# Binder mutations at a mixed hydrophobic and charged site on a NUDIX protein

The site on this NUDIX domain-containing protein from Microbacteriaceae posed a mixed chemical problem: exposed hydrophobic side chains lay among arginines, carboxylates and polar loops. A binder had to cover the former while accommodating the latter. All structures and binding effects described here were computed, and none was tested experimentally.

Target sequence: MNRRAARVILFDEHSRVLLFRGRDSSAPDRGSWWFTPGGGLDPGESPHEAALREVREETGLTLASVSGPVYEQEIDFAFEDVQLHRYEQFFVARVNEFVIDPHGWTDLEKRSMLESRWWSLDELESTTETINPEALAELVRVQIKR

Starting minibinder, 79 residues: MTFVERVKKVFPDLTKEQLVEIVDFGIDKFPGVLGEFEDNTAYFDEDGNKVLAFRLPENQVLRIILKDGEVVNEAERLN

Predicted starting complex, target first:
């Protein structure tokens, strides 16, 4: 059964996007991958609400809204041999377009337990690392031209 | 011992669906660190429910609670 998730392509003022680094300890020789902020919907929550909540939880930023969804995917993956199926909707936000609590910026730096990194389009197009979603560079290219 | 092995050991009667829900919640709340938990303990809470708690970096805690045959997952930052 597909668990629903909401993800956010979160841009800074330089059109870079925020990604977090993941690793599956059951497959340590596969290296790491990078993924967008986001996660599963809570009961009764809309995808838009989940996107806002997940960004707040993961970065400390309180976004006023997100745009989209601009992309959807269905993915299968495993964690320690447990098979997971997710239906993901991707939204867009820009930190310079929303009311940002200054304490939220400080919280992002303090709350990030995962390795996080702002990626430029050029970096996304040239990297050999695994990026989720695979279409991210294309999505970013489309959004930047707007 | 892996995260999933420990969960199965503490809660041997979980359905496949319950195990998936636990893993999905854990990945959701603790992406990238779930399998690298620092410590864990199993105990009974004040109501007698069995609890398995994982301590993660930066005082983050994942609790898995079996209450009346249903799994309840909680994420918390201590501080």
């Amino acid at each position: 059964m597909n668990r629903r998730a909401a993800r956010v392509i979160l841009f800074d003022e330089h059109s870079r996007v925020l990604l977090f680094r993941g690793r599956d300890s059951s497959a340590p020789d596969r290296g790491s991958w990078w993924f967008t902020p986001g996660g599963g919907l809570d009961p009764g929550e809309s995808p838009h609400e989940a996107a806002l909540r997940e960004v707040r939880e993961e970065t400390g930023l309180t976004l006023a809204s997100v745009s989209g969804p601009v992309y959807e995917q269905e993915i299968d993956f495993a964690f320690e041999d447990v098979q997971l199926h997710r239906y993901e909707q991707f939204f867009v936000a820009r930190v310079n377009e929303f009311v940002i609590d200054p304490h939220g910026w400080t919280d992002l730096e303090k709350r990030s337990m995962l390795e996080s990194r702002w990626w430029s389009l050029d970096e996304l197009e040239s990297t050999t690392e695994t990026i989720n979603p695979e279409a991210l560079a294309e999505l970013v290219r489309v959004q930047i031209k707007r | 011992m892996t995260f999933v092995e420990r969960v199965k050991k503490v809660f041997p009667d979980l359905t496949k669906e319950q195990l998936v829900e636990i893993v999905d919640f854990g990945i959701d709340k603790f992406p990238g660190v779930l399998g690298e938990f620092e410590d864990n303990t199993a105990y009974f809470d004040e109501d007698g429910n069995k609890v398995l708690a994982f301590r993660l970096p930066e005082n983050q805690v994942l609790r898995i609670i079996l209450k009346d045959g249903e799994v309840v997952n909680e994420a918390e930052r201590l501080n």

Initially, the binder's first two helices lay against target Phe79, Glu80, Val82 and Leu84, with acidic side chains facing target Arg3 and Arg86. Each step mutated the best binder so far, termed the reference, and was compared with it.

## 1. Positions 4, 29, 34 and 35

Alanine in place of Val4, arginine in place of Lys29, asparagine in place of Leu34 and alanine in place of Gly35 were predicted to impair binding. No reliable pose emerged. Binder Val4 had packed against target Glu80 and Val82, and binder Leu34 against target Phe79, so smaller or more polar replacements may have weakened this cover.

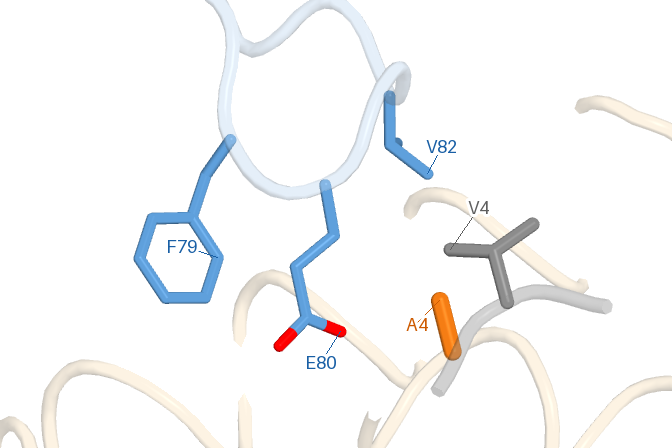
Alanine (orange) in place of binder Val4 (gray), with target Phe79, Glu80 and Val82 (blue). Throughout, dashed lines are the polar contacts of just the one model drawn; the text follows the consensus of the predictions, so the two can differ.

## 2. Positions 27, 28, 36 and 58

Valine in place of Ile27, tyrosine in place of Asp28, valine in place of Glu36 and leucine in place of Glu58 reduced predicted binding. The binder's placement became uncertain. One possible cost was binder Asp28, whose salt bridge with target Arg3 a tyrosine could not reproduce.

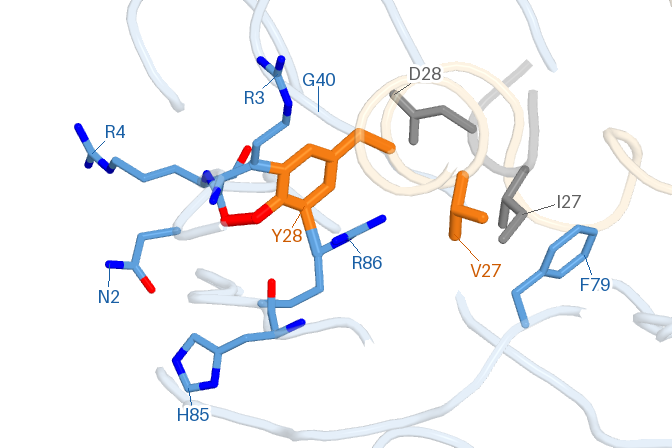
Tyrosine in place of binder Asp28 and valine in place of Ile27, near target Arg3, Gly40, Phe79 and Arg86.

## 3. Positions 27 and 35

Valine in place of Ile27 and asparagine in place of Gly35 were predicted to boost binding. Binder Val27 packed against target Phe77 and Leu84 as well as Phe79, which isoleucine had already reached. Where glycine had only grazed the surface, binder Asn35 hydrogen-bonded to target Ser26 and Glu80 and rested on Phe79. Binder Lys8 also gained a salt bridge with target Asp81. Either mutation could have contributed, and both entered the new reference.

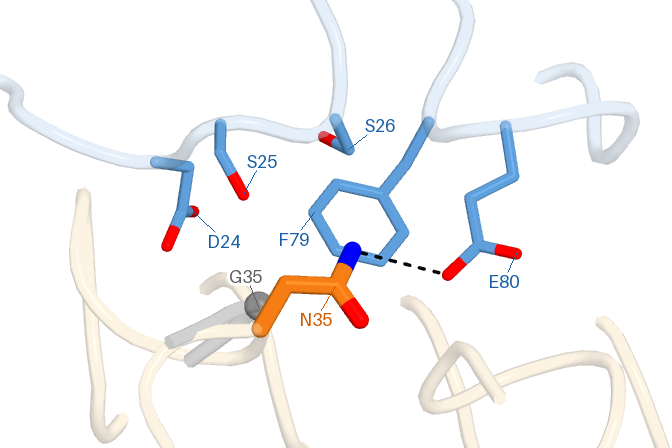
Asparagine in place of binder Gly35, near target Ser26, Phe79 and Glu80.

## 4. Positions 33 and 57

With arginine in place of Val33 and phenylalanine in place of Pro57, the modelled interaction got weaker. Binder Val33 had packed against target Met113 and Leu114, whereas arginine only brushed Leu114, suggesting a poor match to this nonpolar patch. Binder Phe57 offered little in return, just skimming target Lys110.

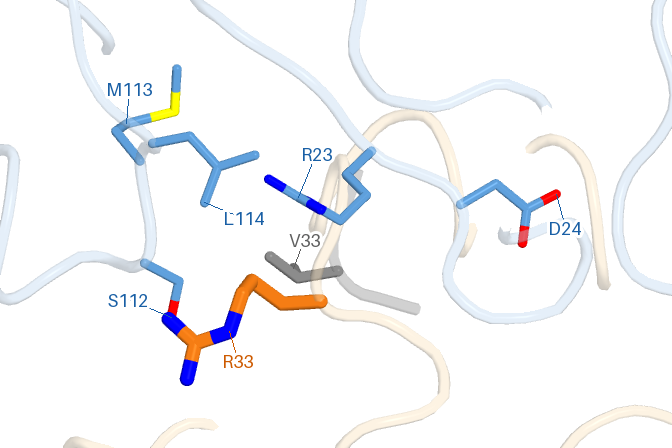
Arginine in place of binder Val33, near target Met113 and Leu114.

## 5. Positions 20, 34, 35 and 36

Methionine in place of both Val20 and Leu34, histidine in place of Asn35 and aspartate in place of Glu36 were predicted to be deleterious. The methionines reproduced the earlier contacts. Binder His35 hydrogen-bonded to target Asp24 instead of Ser26 and Glu80. Binder Asp36 lost glutamate's hydrogen bonds to target Ser25, perhaps through its shorter reach.

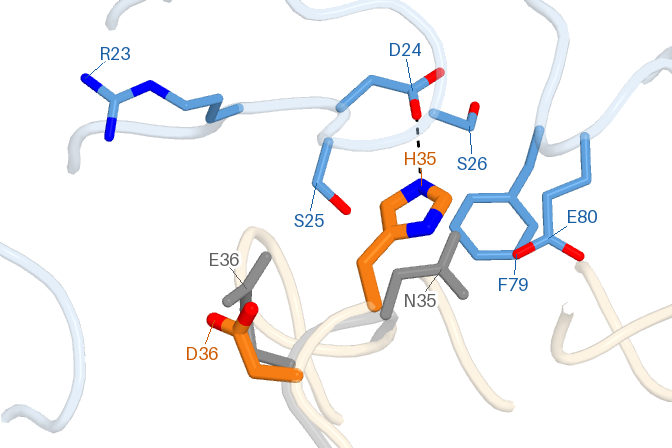
Histidine in place of binder Asn35 and aspartate in place of Glu36, near target Asp24, Ser25, Ser26 and Glu80.

## 6. Positions 4, 17, 21 and 34

Leucine in place of Val4, methionine in place of Glu17, leucine in place of Glu21 and lysine in place of Leu34 were predicted to diminish binding sharply. No dependable complex resulted. Neither glutamate had made lasting target contact, but binder Val4 and Leu34 had both packed on target Phe79, where extra bulk or charge may have fitted poorly.

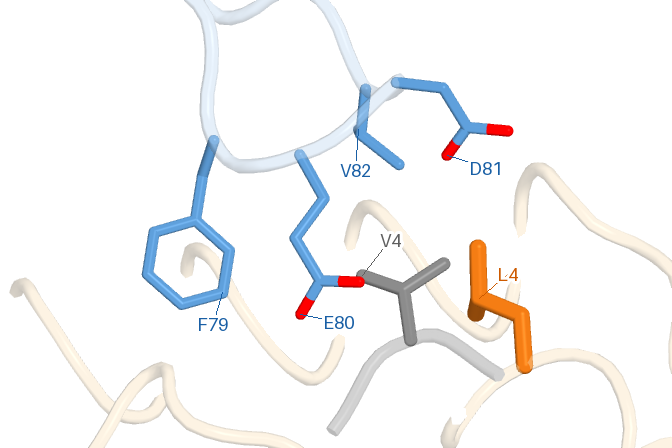
Leucine in place of binder Val4, overlaid on the reference pose near target Phe79, Glu80 and Val82.

## 7. Positions 3 and 36

Predicted binding was greatly reduced by methionine in place of Phe3 and phenylalanine in place of Glu36. The pose was unresolved. The mutations removed an aromatic partner for target Phe79 and a hydrogen-bond acceptor for target Ser25, and either loss could have mattered.

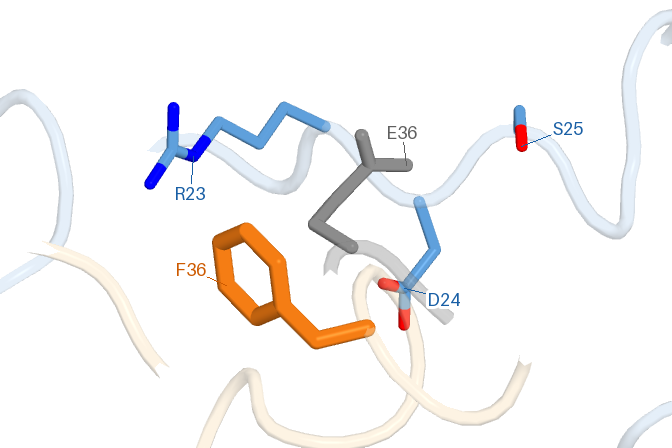
Phenylalanine in place of binder Glu36, overlaid on the reference pose near target Arg23, Asp24 and Ser25.

## 8. Positions 3, 5, 30 and 36

Histidine in place of Phe3, asparagine in place of Glu5, proline in place of Phe30 and glutamine in place of Glu36 were predicted to impair binding severely. The binder could not be placed reliably. Its two phenylalanines had covered target Phe79 and Met113, respectively, so hydrophobic packing may have suffered at both patches.

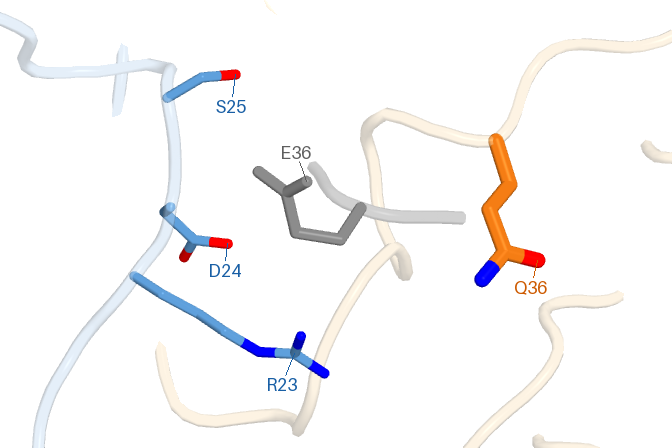
Glutamine in place of binder Glu36, overlaid on the reference pose near target Arg23, Asp24 and Ser25.

## 9. Positions 20 and 28

The modelled interaction got much weaker with isoleucine in place of Val20 and alanine in place of Asp28. No trustworthy pose remained. Binder Val20 had been peripheral, making the likelier cause the loss of binder Asp28, which had paired with target Arg3 and hydrogen-bonded to the backbone of target Gly40.

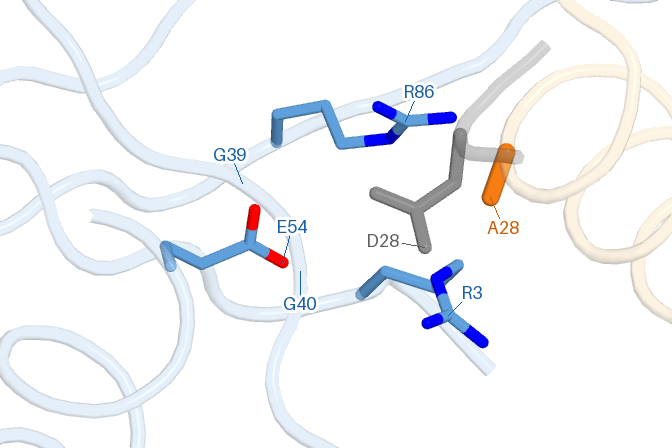
Alanine in place of binder Asp28, near target Arg3, Gly39 and Gly40.

## 10. Positions 56, 57, 58 and 73

Phenylalanine in place of Leu56, threonine in place of Pro57 and leucine in place of both Glu58 and Asn73 were predicted to boost binding substantially. Binder Phe56 reached target Met113, which the leucine had not steadily contacted. Binder Leu58 extended glutamate's packing on Met113 to target Arg111 and Ser112. Binder Thr57 made only glancing contact, and Leu73 had no stable target partner. Fuller nonpolar cover of the methionine plausibly explained the gain, although no mutation was isolated. All four were carried into the new reference.

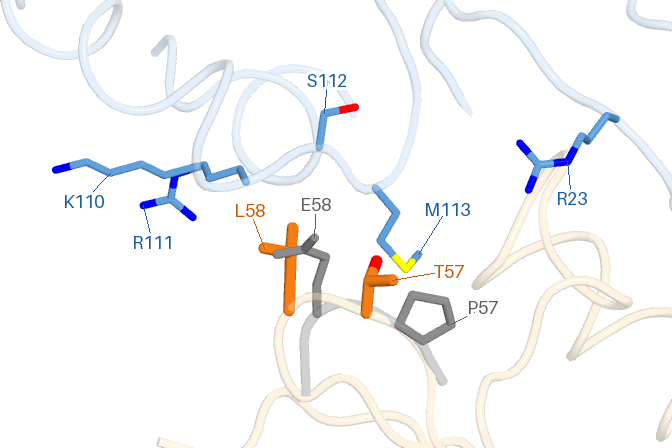
Leucine in place of binder Glu58 and threonine in place of Pro57, near target Arg111, Ser112 and Met113.

## 11. Positions 3, 27, 36 and 56

Methionine in place of Phe3, threonine in place of Val27, glutamine in place of Glu36 and tryptophan in place of Phe56 greatly reduced predicted binding. Binder Met3 and Trp56 kept their predecessors' contacts. Binder Thr27 gained a hydrogen bond to target Arg86 but lost packing on Phe77. In this reference, binder Glu36 formed a salt bridge with target Arg23; neutral glutamine gave up that pairing and the bonds to target Ser25.

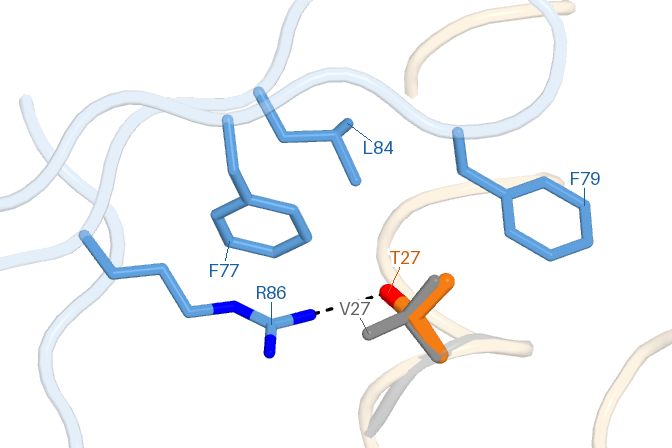
Threonine in place of binder Val27, near target Phe77, Phe79, Leu84 and Arg86.

## 12. Positions 40 and 50

With glutamate in place of both Asn40 and Lys50, predicted binding was essentially unchanged. Neither strand position engaged the target steadily before or after, which probably explained the tolerance of added negative charge. The reference was retained.

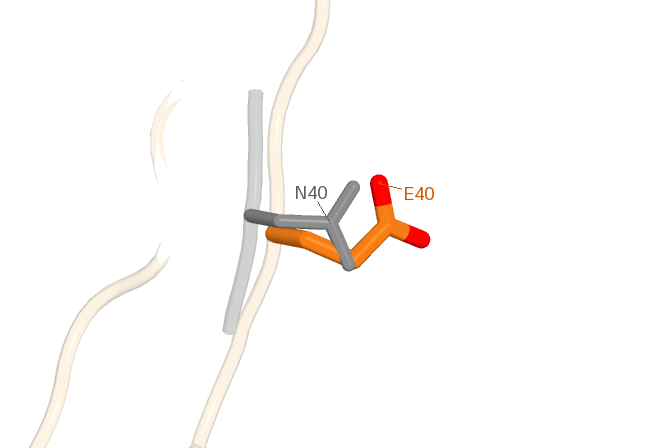
Glutamate in place of binder Asn40, with no target residue near enough to draw.

## 13. Positions 24 and 28

Arginine in place of Asp24 and serine in place of Asp28 were predicted to be strongly deleterious. No convincing pose was found. Both binder aspartates had paired with target Arg3, and binder Asp24 also with target Arg86. The mutations removed these carboxylates and introduced a probably repulsive positive charge.

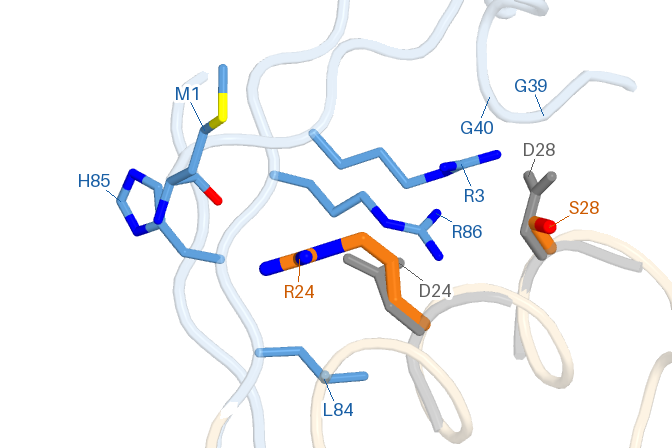
Arginine in place of binder Asp24 and serine in place of Asp28, overlaid on the reference pose near target Arg3, Gly40 and Arg86.

## 14. Positions 4, 29, 35 and 36

Alanine in place of Val4, glutamate in place of Lys29, phenylalanine in place of Asn35 and arginine in place of Glu36 were predicted to diminish binding greatly. The arrangement of the complex was uncertain. Binder Lys29 and Glu36 had formed salt bridges with target Asp42 and Arg23, respectively, so both charge reversals risked repulsion. Phenylalanine also lacked the hydrogen-bonding amide of binder Asn35.

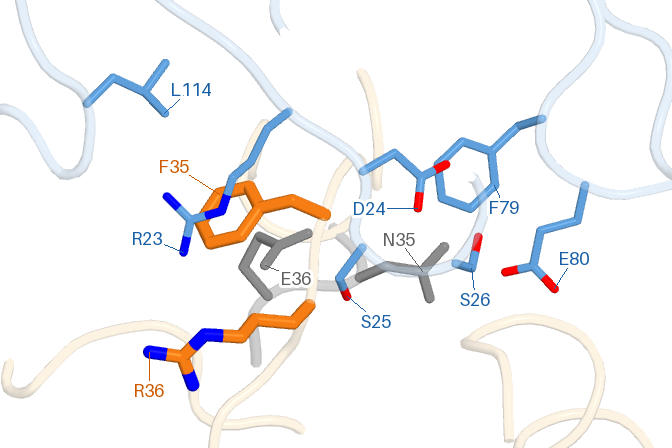
Phenylalanine in place of binder Asn35 and arginine in place of Glu36, overlaid on the reference pose near target Arg23, Ser25, Ser26 and Glu80.

## 15. Positions 35 and 36

Lysine in place of Asn35 and histidine in place of Glu36 made the modelled interaction much weaker. Binder Lys35 still packed on target Phe79 but lost the hydrogen bonds to target Asp24, Ser25, Ser26 and Glu80. Binder His36 kept a bond to the backbone of target Ser25 but lost the Arg23 salt bridge. Both changes seemingly loosened the polar network.

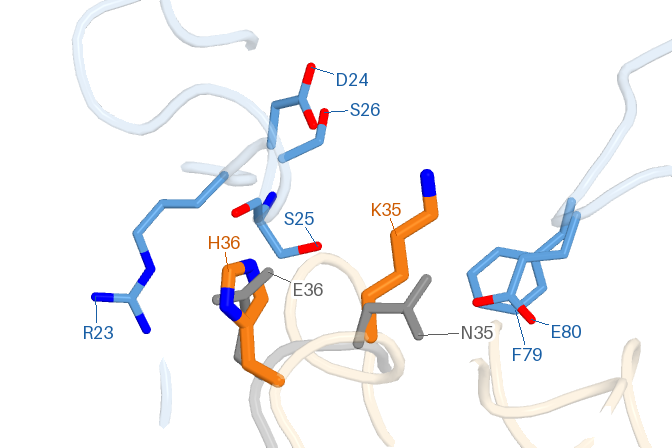
Lysine in place of binder Asn35 and histidine in place of Glu36, near target Arg23, Ser25, Ser26 and Glu80.

## 16. Positions 32, 33, 34 and 56

Asparagine in place of Gly32, isoleucine in place of Val33, glycine in place of Leu34 and methionine in place of Phe56 were predicted to impair binding markedly. Binder Asn32 still bonded to the backbone of target Arg23, and binder Met56 still met target Met113. However, binder Ile33 contacted target Phe79 instead of Met113 and Leu114, while binder positions 3, 4 and 34 lost their packing on Phe79. This suggested a rearranged loop with poorer hydrophobic cover.

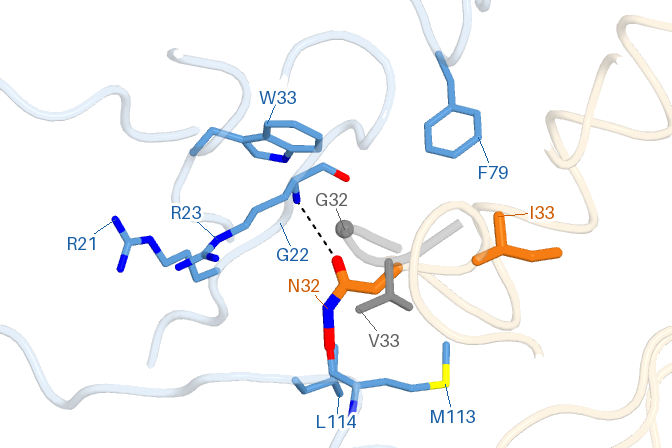
Asparagine in place of binder Gly32 and isoleucine in place of Val33, near target Arg23, Phe79, Met113 and Leu114.

## 17. Positions 4, 19, 33 and 77

Predicted binding was sharply reduced with serine in place of Val4, asparagine in place of Leu19, isoleucine in place of Val33 and methionine in place of Arg77. The binder had no reliable position. Its Val4 and Leu19 had both packed on target Val82, which polar replacements probably suited poorly. Methionine also could not reproduce arginine's hydrogen bond to the backbone of target Lys110.

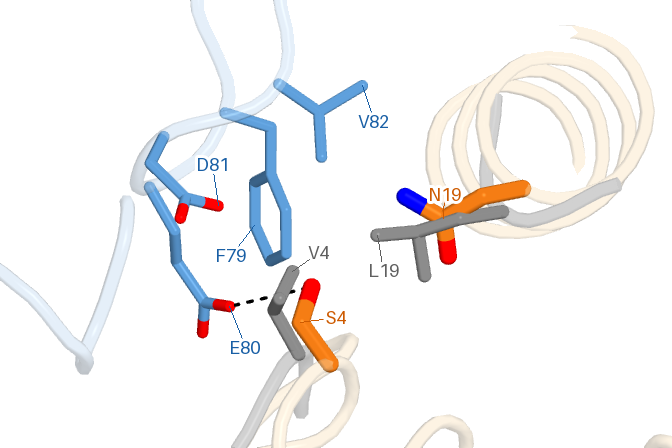
Serine in place of binder Val4 and asparagine in place of Leu19, near target Phe79, Glu80 and Val82.

## 18. Positions 28 and 77

Tyrosine in place of Asp28 and glutamate in place of Arg77 were predicted to be highly deleterious. Binder Tyr28 retained a bond to the backbone of target Gly40 but lost the Arg3 salt bridge. Binder Glu77 lost the bond to target Lys110 and approached the like-charged target Asp107. The pose shifted, and binder Phe3 lost contact with target Phe79 and Glu80.

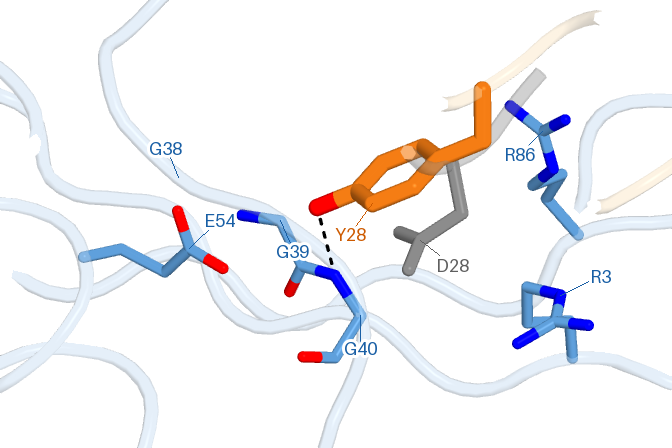
Tyrosine in place of binder Asp28, near target Arg3, Gly39 and Gly40.

## 19. Positions 35 and 36

With leucine in place of Asn35 and aspartate in place of Glu36, the modelled interaction got far weaker. Binder Leu35 kept packing on target Phe79 but lost asparagine's hydrogen bonds. Binder Asp36 no longer engaged target Arg23 or Ser25, yet remained near the negative target Asp24. Preserving the charge therefore appeared insufficient without glutamate's length.

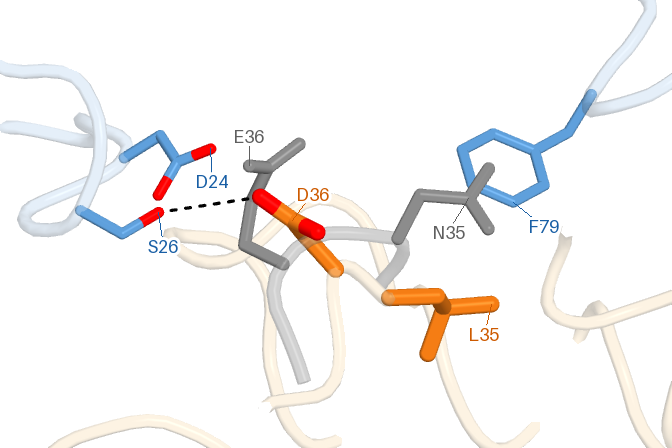
Leucine in place of binder Asn35 and aspartate in place of Glu36 near target Asp24, Ser26 and Phe79, with the earlier binder overlaid on the new pose.

## The best design and what the target favored

The design from step 10 was the best overall, with a confidently modelled interface and predicted binding greatly improved over the start. It carried Val27 and Asn35 from step 3, plus Phe56, Thr57, Leu58 and Leu73.

Final sequence: MTFVERVKKVFPDLTKEQLVEIVDFGVDKFPGVLNEFEDNTAYFDEDGNKVLAFRFTLNQVLRIILKDGEVVLEAERLN

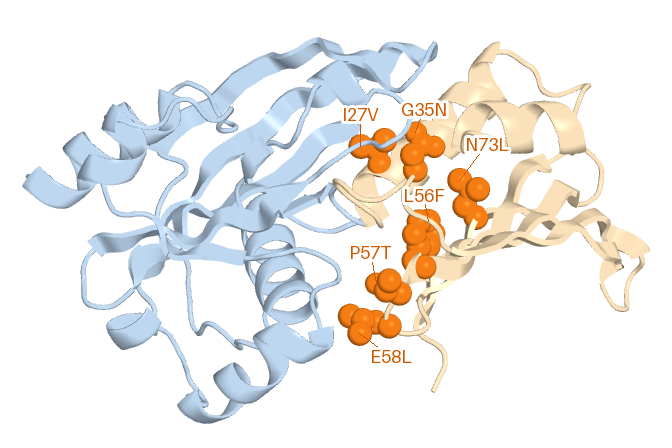
The final complex, with the target pale blue, the binder pale orange and side chains differing from the start as orange spheres.

Because mutations came in groups, individual preferences remained inferences. The predictions favored nonpolar cover of two patches. Binder Phe3, Val4, Leu19, Val23, Val27 and Leu34 covered the one formed by target Phe77, Phe79, Val82 and Leu84, while binder Phe30, Val33, Phe56 and Leu58 surrounded target Met113.

Around these patches, the predictions favored aspartates at binder positions 24 and 28 facing the target's arginines, asparagine at 35 bridging target Ser26 and Glu80, and glutamate at 36 reaching target Arg23 and Ser25. Binder Lys8 and Lys29 supplied positive partners for target Asp81 and Asp42, and binder Arg77 a donor for the target backbone. The models argued against removing or reversing these charges, shortening Glu36, replacing Asn35, or putting polar side chains on either hydrophobic patch.